# A minibinder against ribonuclease VapC

The binder covered a largely helical face of ribonuclease VapC, where a hydrophobic patch lay among charged side chains and short loops. The 63-residue minibinder met this face mainly with its second helix.

Target sequence: MTPARFLVDTSAVVRLLRDPDVRARWQPQITAGVMGMCPITELELLHSARSKADREEWLELLSATFTWIAMPDRVFSRATEVQAAMTARGTHRSAGAVDLLLAATAELSGLALVHYDHDFDEVIKVTSQPAVWVAAPGSIA

Starting binder: MIEFRPDMTPEEFQAYVEDAEERHGGRAAWLIEGKFARVTREHEDEGLSYERLAELFAEEYFQ

The predicted pose of the binder on its target:
């Protein structure tokens, strides 16, 4: 089993859902088993489930596509440190608690964050952690 | 409607996936792709042909 190299955000999952060209771009990574998902993103996606059956379909898709990533013990303290550093720059309102926890999970686990959300721009300026756009911003027609 | 066949070429499989997206939405299409990816991953060290992977996919998901 190949270890995960990427951690996806909810915004990236939404783009993968909506755009078959984006799915095709990432298919080699999905097939290789290097796409990770952590519990906070799973909770966000499942929050929108319309029924038990809809939730079960989501769970089947996520387990087929992503490798499960535990959130590290230090995730909350690291997210707090990052928010403080962002506050010192005046940019802390750019990213919410969920964004901070996901970014900290990726950083502490050594995974590149995959997203489609400008909210991460200010986080990355503070942490310098690896991050990639799932698709180029503004590229979705 | 395009039905899955274990002897599909990769191009025919892509058309199958596109038909599923048109009829049932992006999640249905993605699930087909993800299930095939899982079969591929489970057998990555076996040197299997695309055709053999398609047969295994069919055995697991179309019984």
């Amino acid at each position: 089993m190949t270890p995960a190299r990427f951690l996806v955000d909810t915004s990236a999952v939404v783009r993968l859902l909506r755009d078959p060209d984006v799915r095709a771009r990432w298919q080699p990574q999905i097939t290789a088993g290097v796409m990770g998902m952590c519990p906070i993103t799973e909770l966000e996606l499942l929050h929108s489930a319309r029924s038990k059956a809809d939730r079960e379909e989501w769970l089947e898709l996520l387990s087929a596509t992503f490798t499960w990533i535990a959130m590290p013990d230090r995730v909350f303290s690291r997210a707090t440190e990052v928010q403080a550093a962002m506050t010192a720059r005046g940019t802390h309102r750019s990213a919410g608690a969920v964004d901070l926890l996901l970014a900290a999970t990726a950083e502490l686990s050594g995974l590149a964050l995959v997203h489609y959300d400008h909210d991460f721009d200010e986080v990355i300026k503070v942490t310098s952690q690896p991050a990639v756009w799932v698709a180029a911003p503004g590229s979705i027609a | 409607m395009i039905e899955f066949r274990p002897d599909m070429t990769p191009e025919e499989f892509q058309a199958y996936v596109e038909d599923a997206e048109e009829r049932h939405g992006g999640r249905a299409a993605w699930l087909i792709e993800g299930k095939f990816a899982r079969v591929t991953r489970e057998h990555e060290d076996e040197g299997l042909s695309y055709e053999r992977l398609a047969e295994l996919f069919a055995e697991e998901y179309f019984q």

Every structure here was computed, and every gain, loss or unchanged result was a prediction rather than a measurement. Each variant was built on the incumbent, the best design up to that point, and compared with it.

## Helix 2 from Leu31 to Arg41

The first variant put phenylalanine in place of the binder's Leu31 and tyrosine in place of its Arg38, for a large predicted loss. Leu31 had rested against target Glu60 and Leu61, while Arg38 had hydrogen-bonded to target Ser63 and lain against Ala64. The variant could not be placed reliably. Two rigid rings may have fitted badly, but their effects could not be separated.

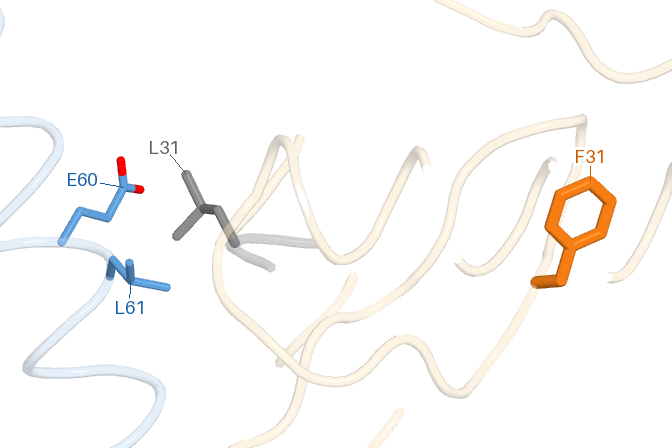
Phenylalanine in place of Leu31 near target Glu60 and Leu61, overlaid on the earlier pose, with the old side chain gray, the new one orange and target residues blue. Here and below, any dashes link polar atoms that lie close in one sampled model; the discussion ignores those that don't recur across predictions.

Leucine in place of the binder's Ala37 gave a poorer predicted binder. The alanine's methyl group had touched target Thr31. No dependable pose emerged with leucine, which suggested limited room there.

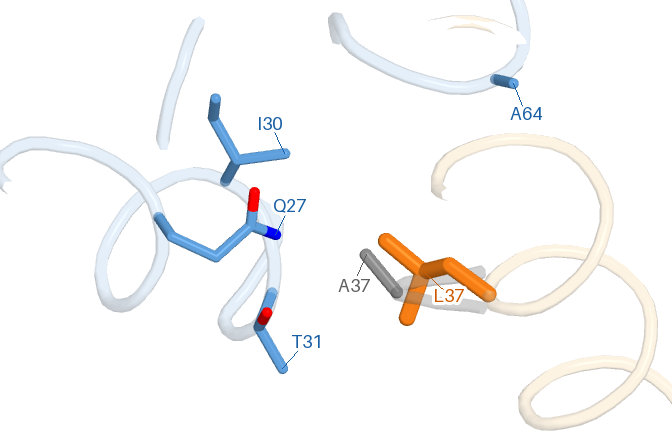
Leucine in place of Ala37, with target Gln27, Ile30, Thr31 and Ala64.

Serine in place of the binder's Arg41 was predicted to destabilize the complex severely. Arginine had hydrogen-bonded to the backbone of target Ile30 and Ala64 while lying along Thr31 and Ala32. Its long chain and branched tip can bridge separate stretches of backbone. Serine, which left the pose uncertain, was probably too short to do so.

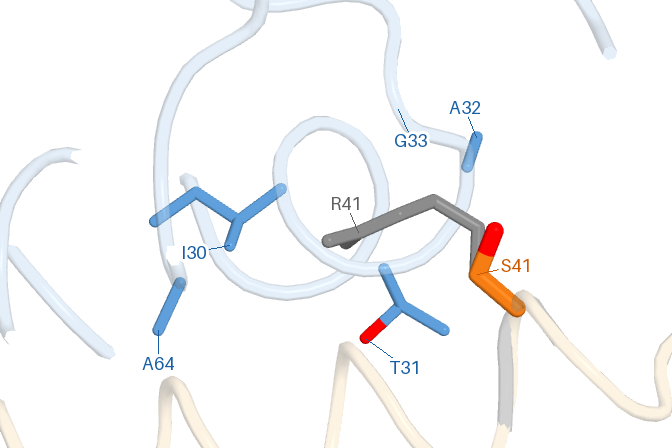
Serine in place of Arg41, overlaid on the earlier pose beside target Ile30, Thr31, Ala32 and Ala64.

## The hydrophobic patch and its rim

A large predicted loss came with isoleucine in place of the binder's Glu21 and alanine in place of its Gly26. Glu21, on helix 1, had leaned on target Pro20 and formed a salt bridge with Arg23, which isoleucine cannot do. Gly26 had only grazed target Leu17 and Arg23. Without a trustworthy model, either the missing charge or the added methyl group could have been responsible.

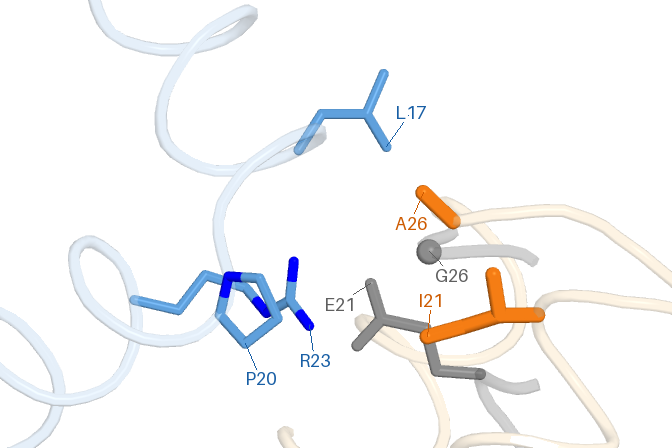
Isoleucine in place of Glu21 and alanine in place of Gly26, with target Leu17, Pro20 and Arg23.

With isoleucine in place of Leu31 and aspartate in place of Glu44, the design was a poorer predicted binder. The binder's Glu44 had made no lasting contact, whereas its Leu31 had met target Glu60 and Leu61. Both new residues favor helices less than those they replaced, which may have mattered, but the pose was unresolved and neither was tested alone.

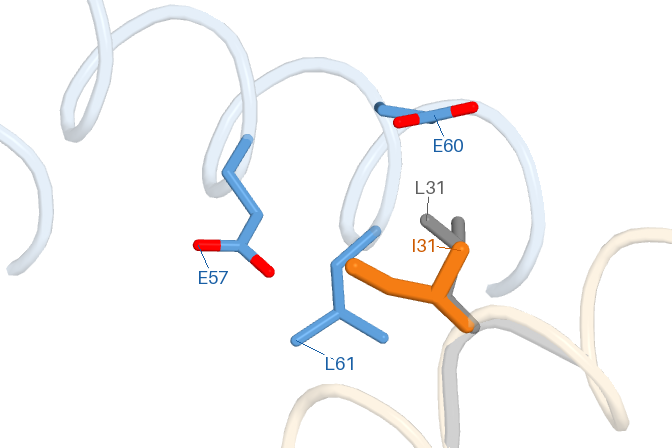
Isoleucine in place of Leu31, with target Glu57, Glu60 and Leu61.

Phenylalanine in place of the binder's Trp30, together with leucine in place of Ala37, was predicted to destabilize the complex strongly. Trp30 had covered the hydrophobic patch, touching target Val13, Leu16, Leu17, Arg23, Leu61, Thr65 and Phe66. No reliable arrangement was found for the variant. Since Leu37 had already been unfavorable alone, this result said little about phenylalanine by itself.

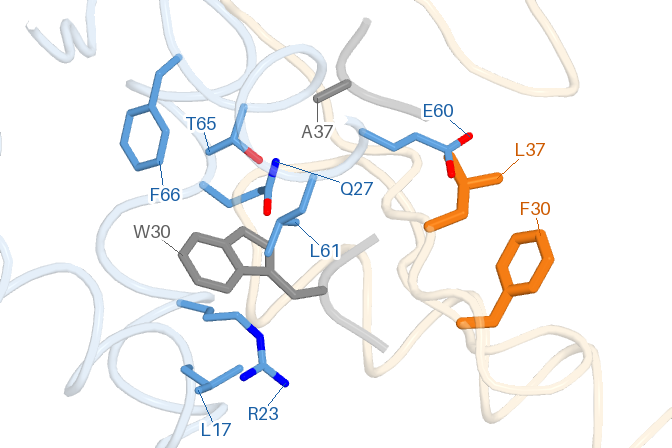
Phenylalanine in place of Trp30 and leucine in place of Ala37, overlaid on the earlier pose with target Leu17, Arg23, Gln27, Leu61 and Phe66.

Threonine in place of the binder's Trp30 brought a large predicted loss on its own. The variant had no well-defined position on the target. A small, partly polar side chain presumably could not cover the target leucines and Phe66 as the aromatic ring had.

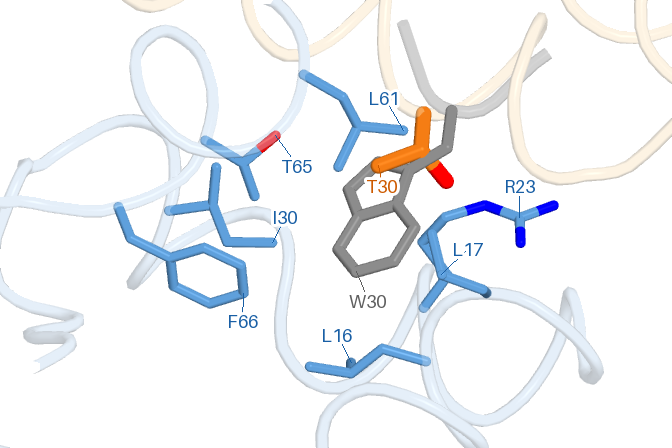
Threonine in place of Trp30, with target Leu16, Leu17, Leu61 and Phe66.

Arginine in place of the binder's Glu21, paired with glycine in place of its Arg41, made a much poorer predicted binder. The first substitution put a positive charge where glutamate had paired with target Arg23. The second removed the side chain that had reached the backbone of target Ile30 and Ala64. Either could plausibly explain why no settled pose was found.

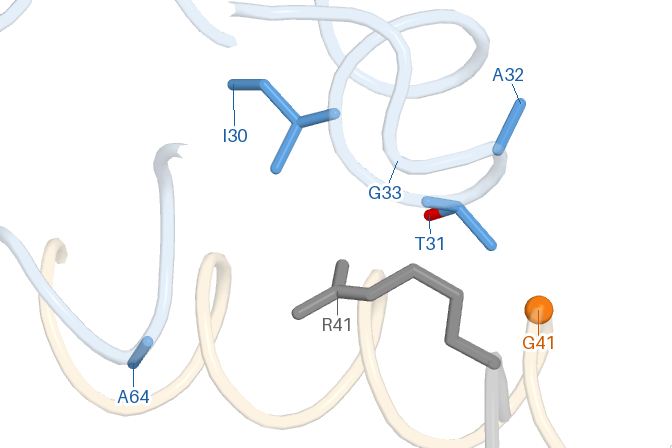
Glycine in place of Arg41, overlaid on the earlier pose near target Ile30, Thr31, Ala32 and Ala64.

Tyrosine in place of the binder's Ala37 and lysine in place of its Arg38 produced a large predicted loss. Tyrosine added bulk beside target Thr31, where leucine had already fared badly. Lysine kept the charge but lacked the guanidinium group with which arginine could hydrogen-bond to target Ser63. The model was too uncertain to distinguish these explanations.

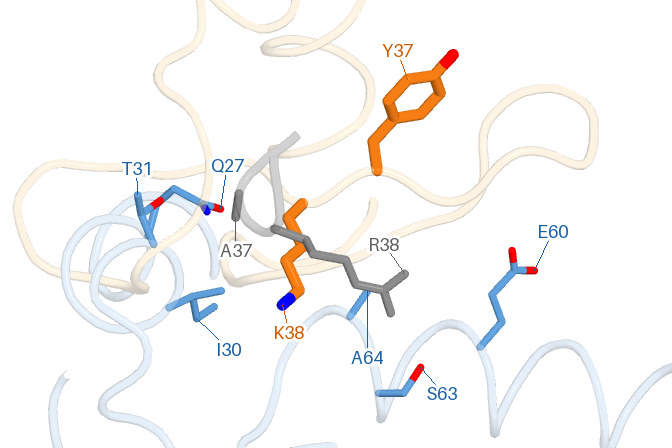
Tyrosine in place of Ala37 and lysine in place of Arg38, overlaid on the earlier pose with target Ile30, Thr31, Glu60, Ser63 and Ala64.

## Helix 2 from Trp30 to Glu44

Arginine in place of the binder's Glu44 was predicted to stabilize the complex. Where glutamate had found no steady partner, arginine hydrogen-bonded to target Thr2 and to the backbone of Ala32. Its length and ability to donate hydrogen bonds probably extended the edge of the interface. This variant replaced the starting design as the incumbent.

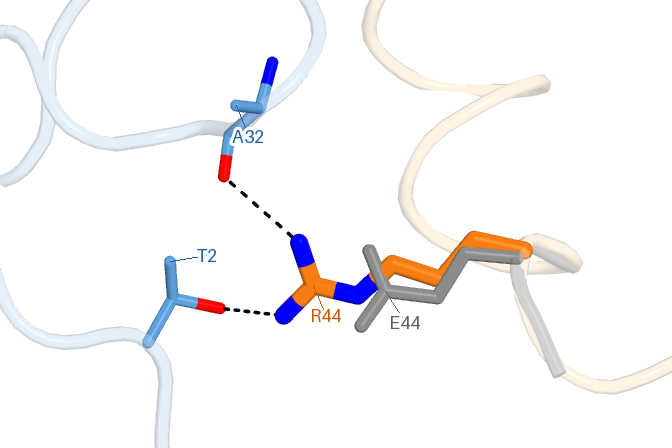
Arginine in place of Glu44, with target Thr2 and Ala32.

Phenylalanine in place of the binder's Trp30 and glutamine in place of its Lys35 gave a predicted gain. The smaller ring still met target Leu16, Leu17, Arg23, Leu61 and Thr65, although it gave up a hydrogen bond to Thr65 and, in this model, contact with Val13 and Phe66. Lys35's salt bridge to target Glu60 became a hydrogen bond from glutamine, and the binder's Arg38 now formed a salt bridge with Glu60. Removing lysine may have freed that carboxylate for arginine, but neither substitution could be credited alone. Both joined Arg44 in the incumbent.

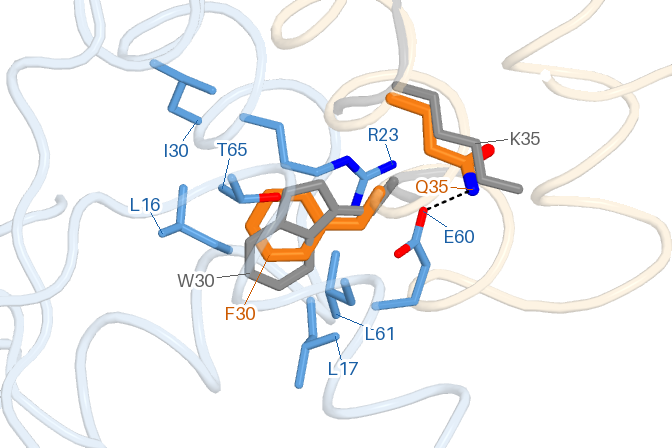
Phenylalanine in place of Trp30 and glutamine in place of Lys35, with target Leu16, Leu17, Arg23, Glu60, Leu61 and Thr65.

Glutamine in place of the binder's Arg41 was predicted to destabilize the complex greatly. Glutamine can donate hydrogen bonds, but it is shorter and uncharged. The variant lacked a convincing pose, suggesting that polarity alone could not replace arginine's hold on the backbone of target Ile30 and Ala64.

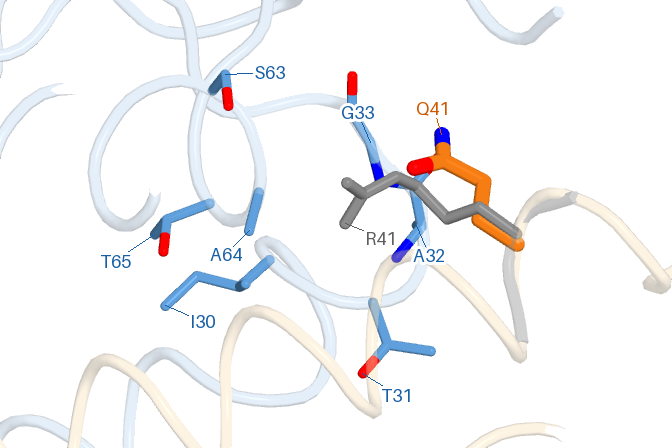
Glutamine in place of Arg41, overlaid on the earlier pose beside target Ile30, Thr31, Ala32 and Ala64.

Alanine in place of the binder's Gly34 left predicted binding essentially unchanged. Glycine had only brushed target Ala64 and Thr65, whereas alanine sat against both, and the binder's Arg41 picked up a contact with target Gly33. A methyl group evidently fitted, but the added contacts brought no clear benefit, and the incumbent kept its glycine.

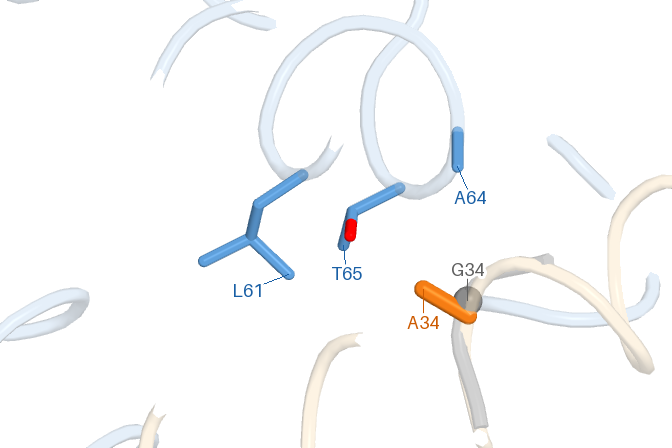
Alanine in place of Gly34, with target Leu61, Ala64 and Thr65.

## The flanks of helix 2

Tyrosine in place of the binder's Arg44 led to a large predicted loss. Arginine had hydrogen-bonded to the backbone of target Ala32, and the tyrosine variant could not be positioned with any certainty. That bond hardly explained so large an effect, since the starting design had managed without it. The stiff ring may also have been hard to accommodate.

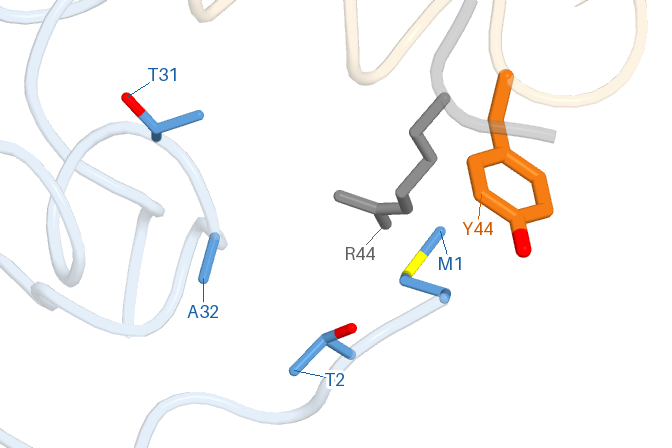
Tyrosine in place of Arg44, with target Met1, Thr2, Thr31 and Ala32.

The variant with phenylalanine in place of Arg41 was a far poorer predicted binder. Its ring offered bulk but no hydrogen-bond donor for the backbone of target Ile30 and Ala64, and no firm pose resulted. Taken with serine and glutamine, this suggested that the binder needed reach and hydrogen bonding together at this position.

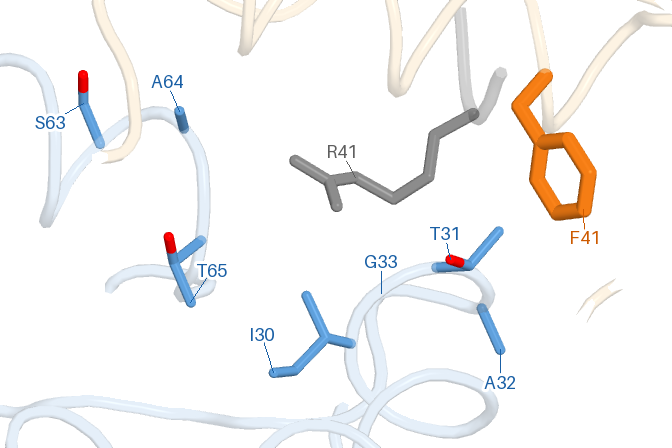
Phenylalanine in place of Arg41, overlaid on the earlier pose near target Ile30, Thr31, Ala32 and Ala64.

Valine in place of the binder's Gly26 and leucine in place of its Gly34 were together predicted to destabilize the complex severely. Gly26 had lain just within reach of target Leu17 and Arg23, and Gly34 of Ala64 and Thr65. Branched side chains at such close approaches may have pushed the helix away, although the ill-defined model could not show whether one or both did so.

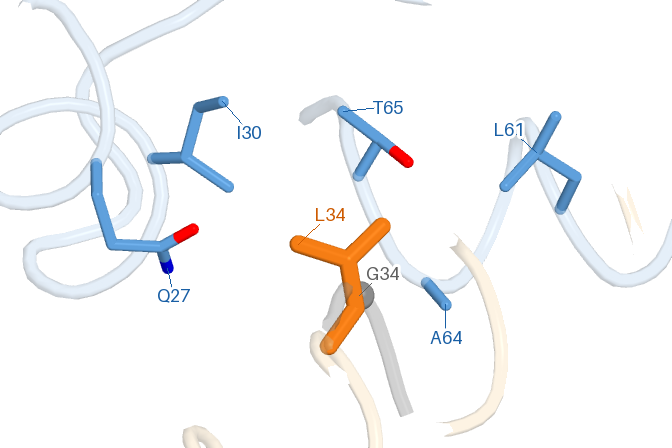
Leucine in place of Gly34, with target Ile30, Leu61, Ala64 and Thr65.

Leucine in place of the binder's Glu33 made a better predicted binder. Glutamate had formed a salt bridge with target Arg23, whereas leucine lay against Arg23, Gln27 and Ile30. The binder's Pro10 gained a backbone hydrogen bond to target Gln27, its Gln14 met Ala24, and its Phe36 met Thr31. In exchange, the binder's Arg27 lost its packing against target Glu57 and Leu61, and its Gln35 lost the hydrogen bond to Glu60. Broader nonpolar contact probably outweighed the salt bridge, especially as the binder's Glu21 still paired with Arg23. This variant became the incumbent.

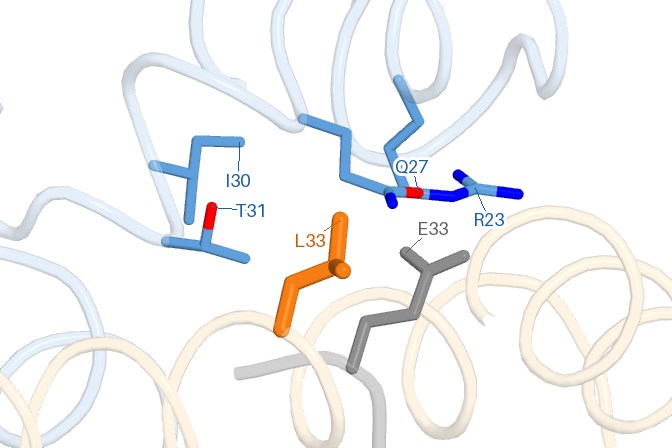
Leucine in place of Glu33, with target Arg23, Gln27, Ile30 and Thr31.

## The whole interface

The best design overall carried Phe30, Leu33, Gln35 and Arg44. It was a much better predicted binder than the starting design, and its interface was modelled with confidence.

Final binder: MIEFRPDMTPEEFQAYVEDAEERHGGRAAFLILGQFARVTREHRDEGLSYERLAELFAEEYFQ

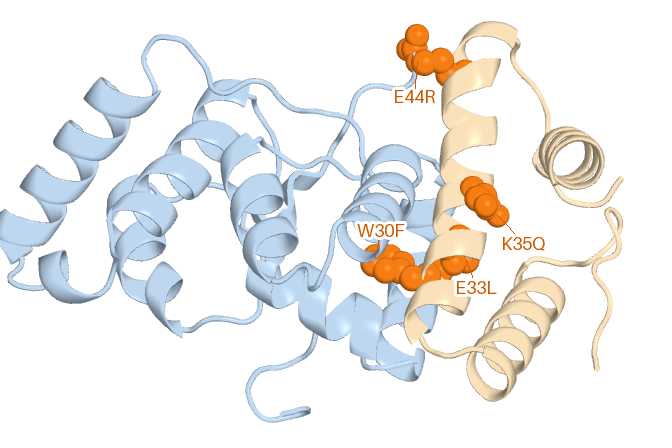
The final complex, with the target pale blue, the binder pale orange and the side chains that differ from the start as orange spheres.

The predictions favored an aromatic ring at binder position 30, over target Leu16, Leu17, Leu61 and Phe66, with leucine at position 33 extending the nonpolar contact to target Ile30. Leu31 stayed against target Glu60 and Leu61, though its replacements were tested only in pairs.

Around this core they favored long, charged side chains. The clearest requirement was the binder's Arg41, which in the final model hydrogen-bonded to the backbone of target Ser63, Ala64 and Thr65. The binder's Arg38 paired with target Glu60, its Glu21 with Arg23, and its Arg27, never varied, with Asp54 and Glu57. Arginine was also preferred at binder position 44, although neither it nor Gln35 kept a steady contact in the final model.

The predictions argued against a small polar residue at binder position 30, any tested replacement of Arg41, tyrosine at 44 and added bulk at 37. They also favored keeping positions 26 and 34 small, with alanine tolerated at 34, though the evidence against larger residues there came only from paired substitutions.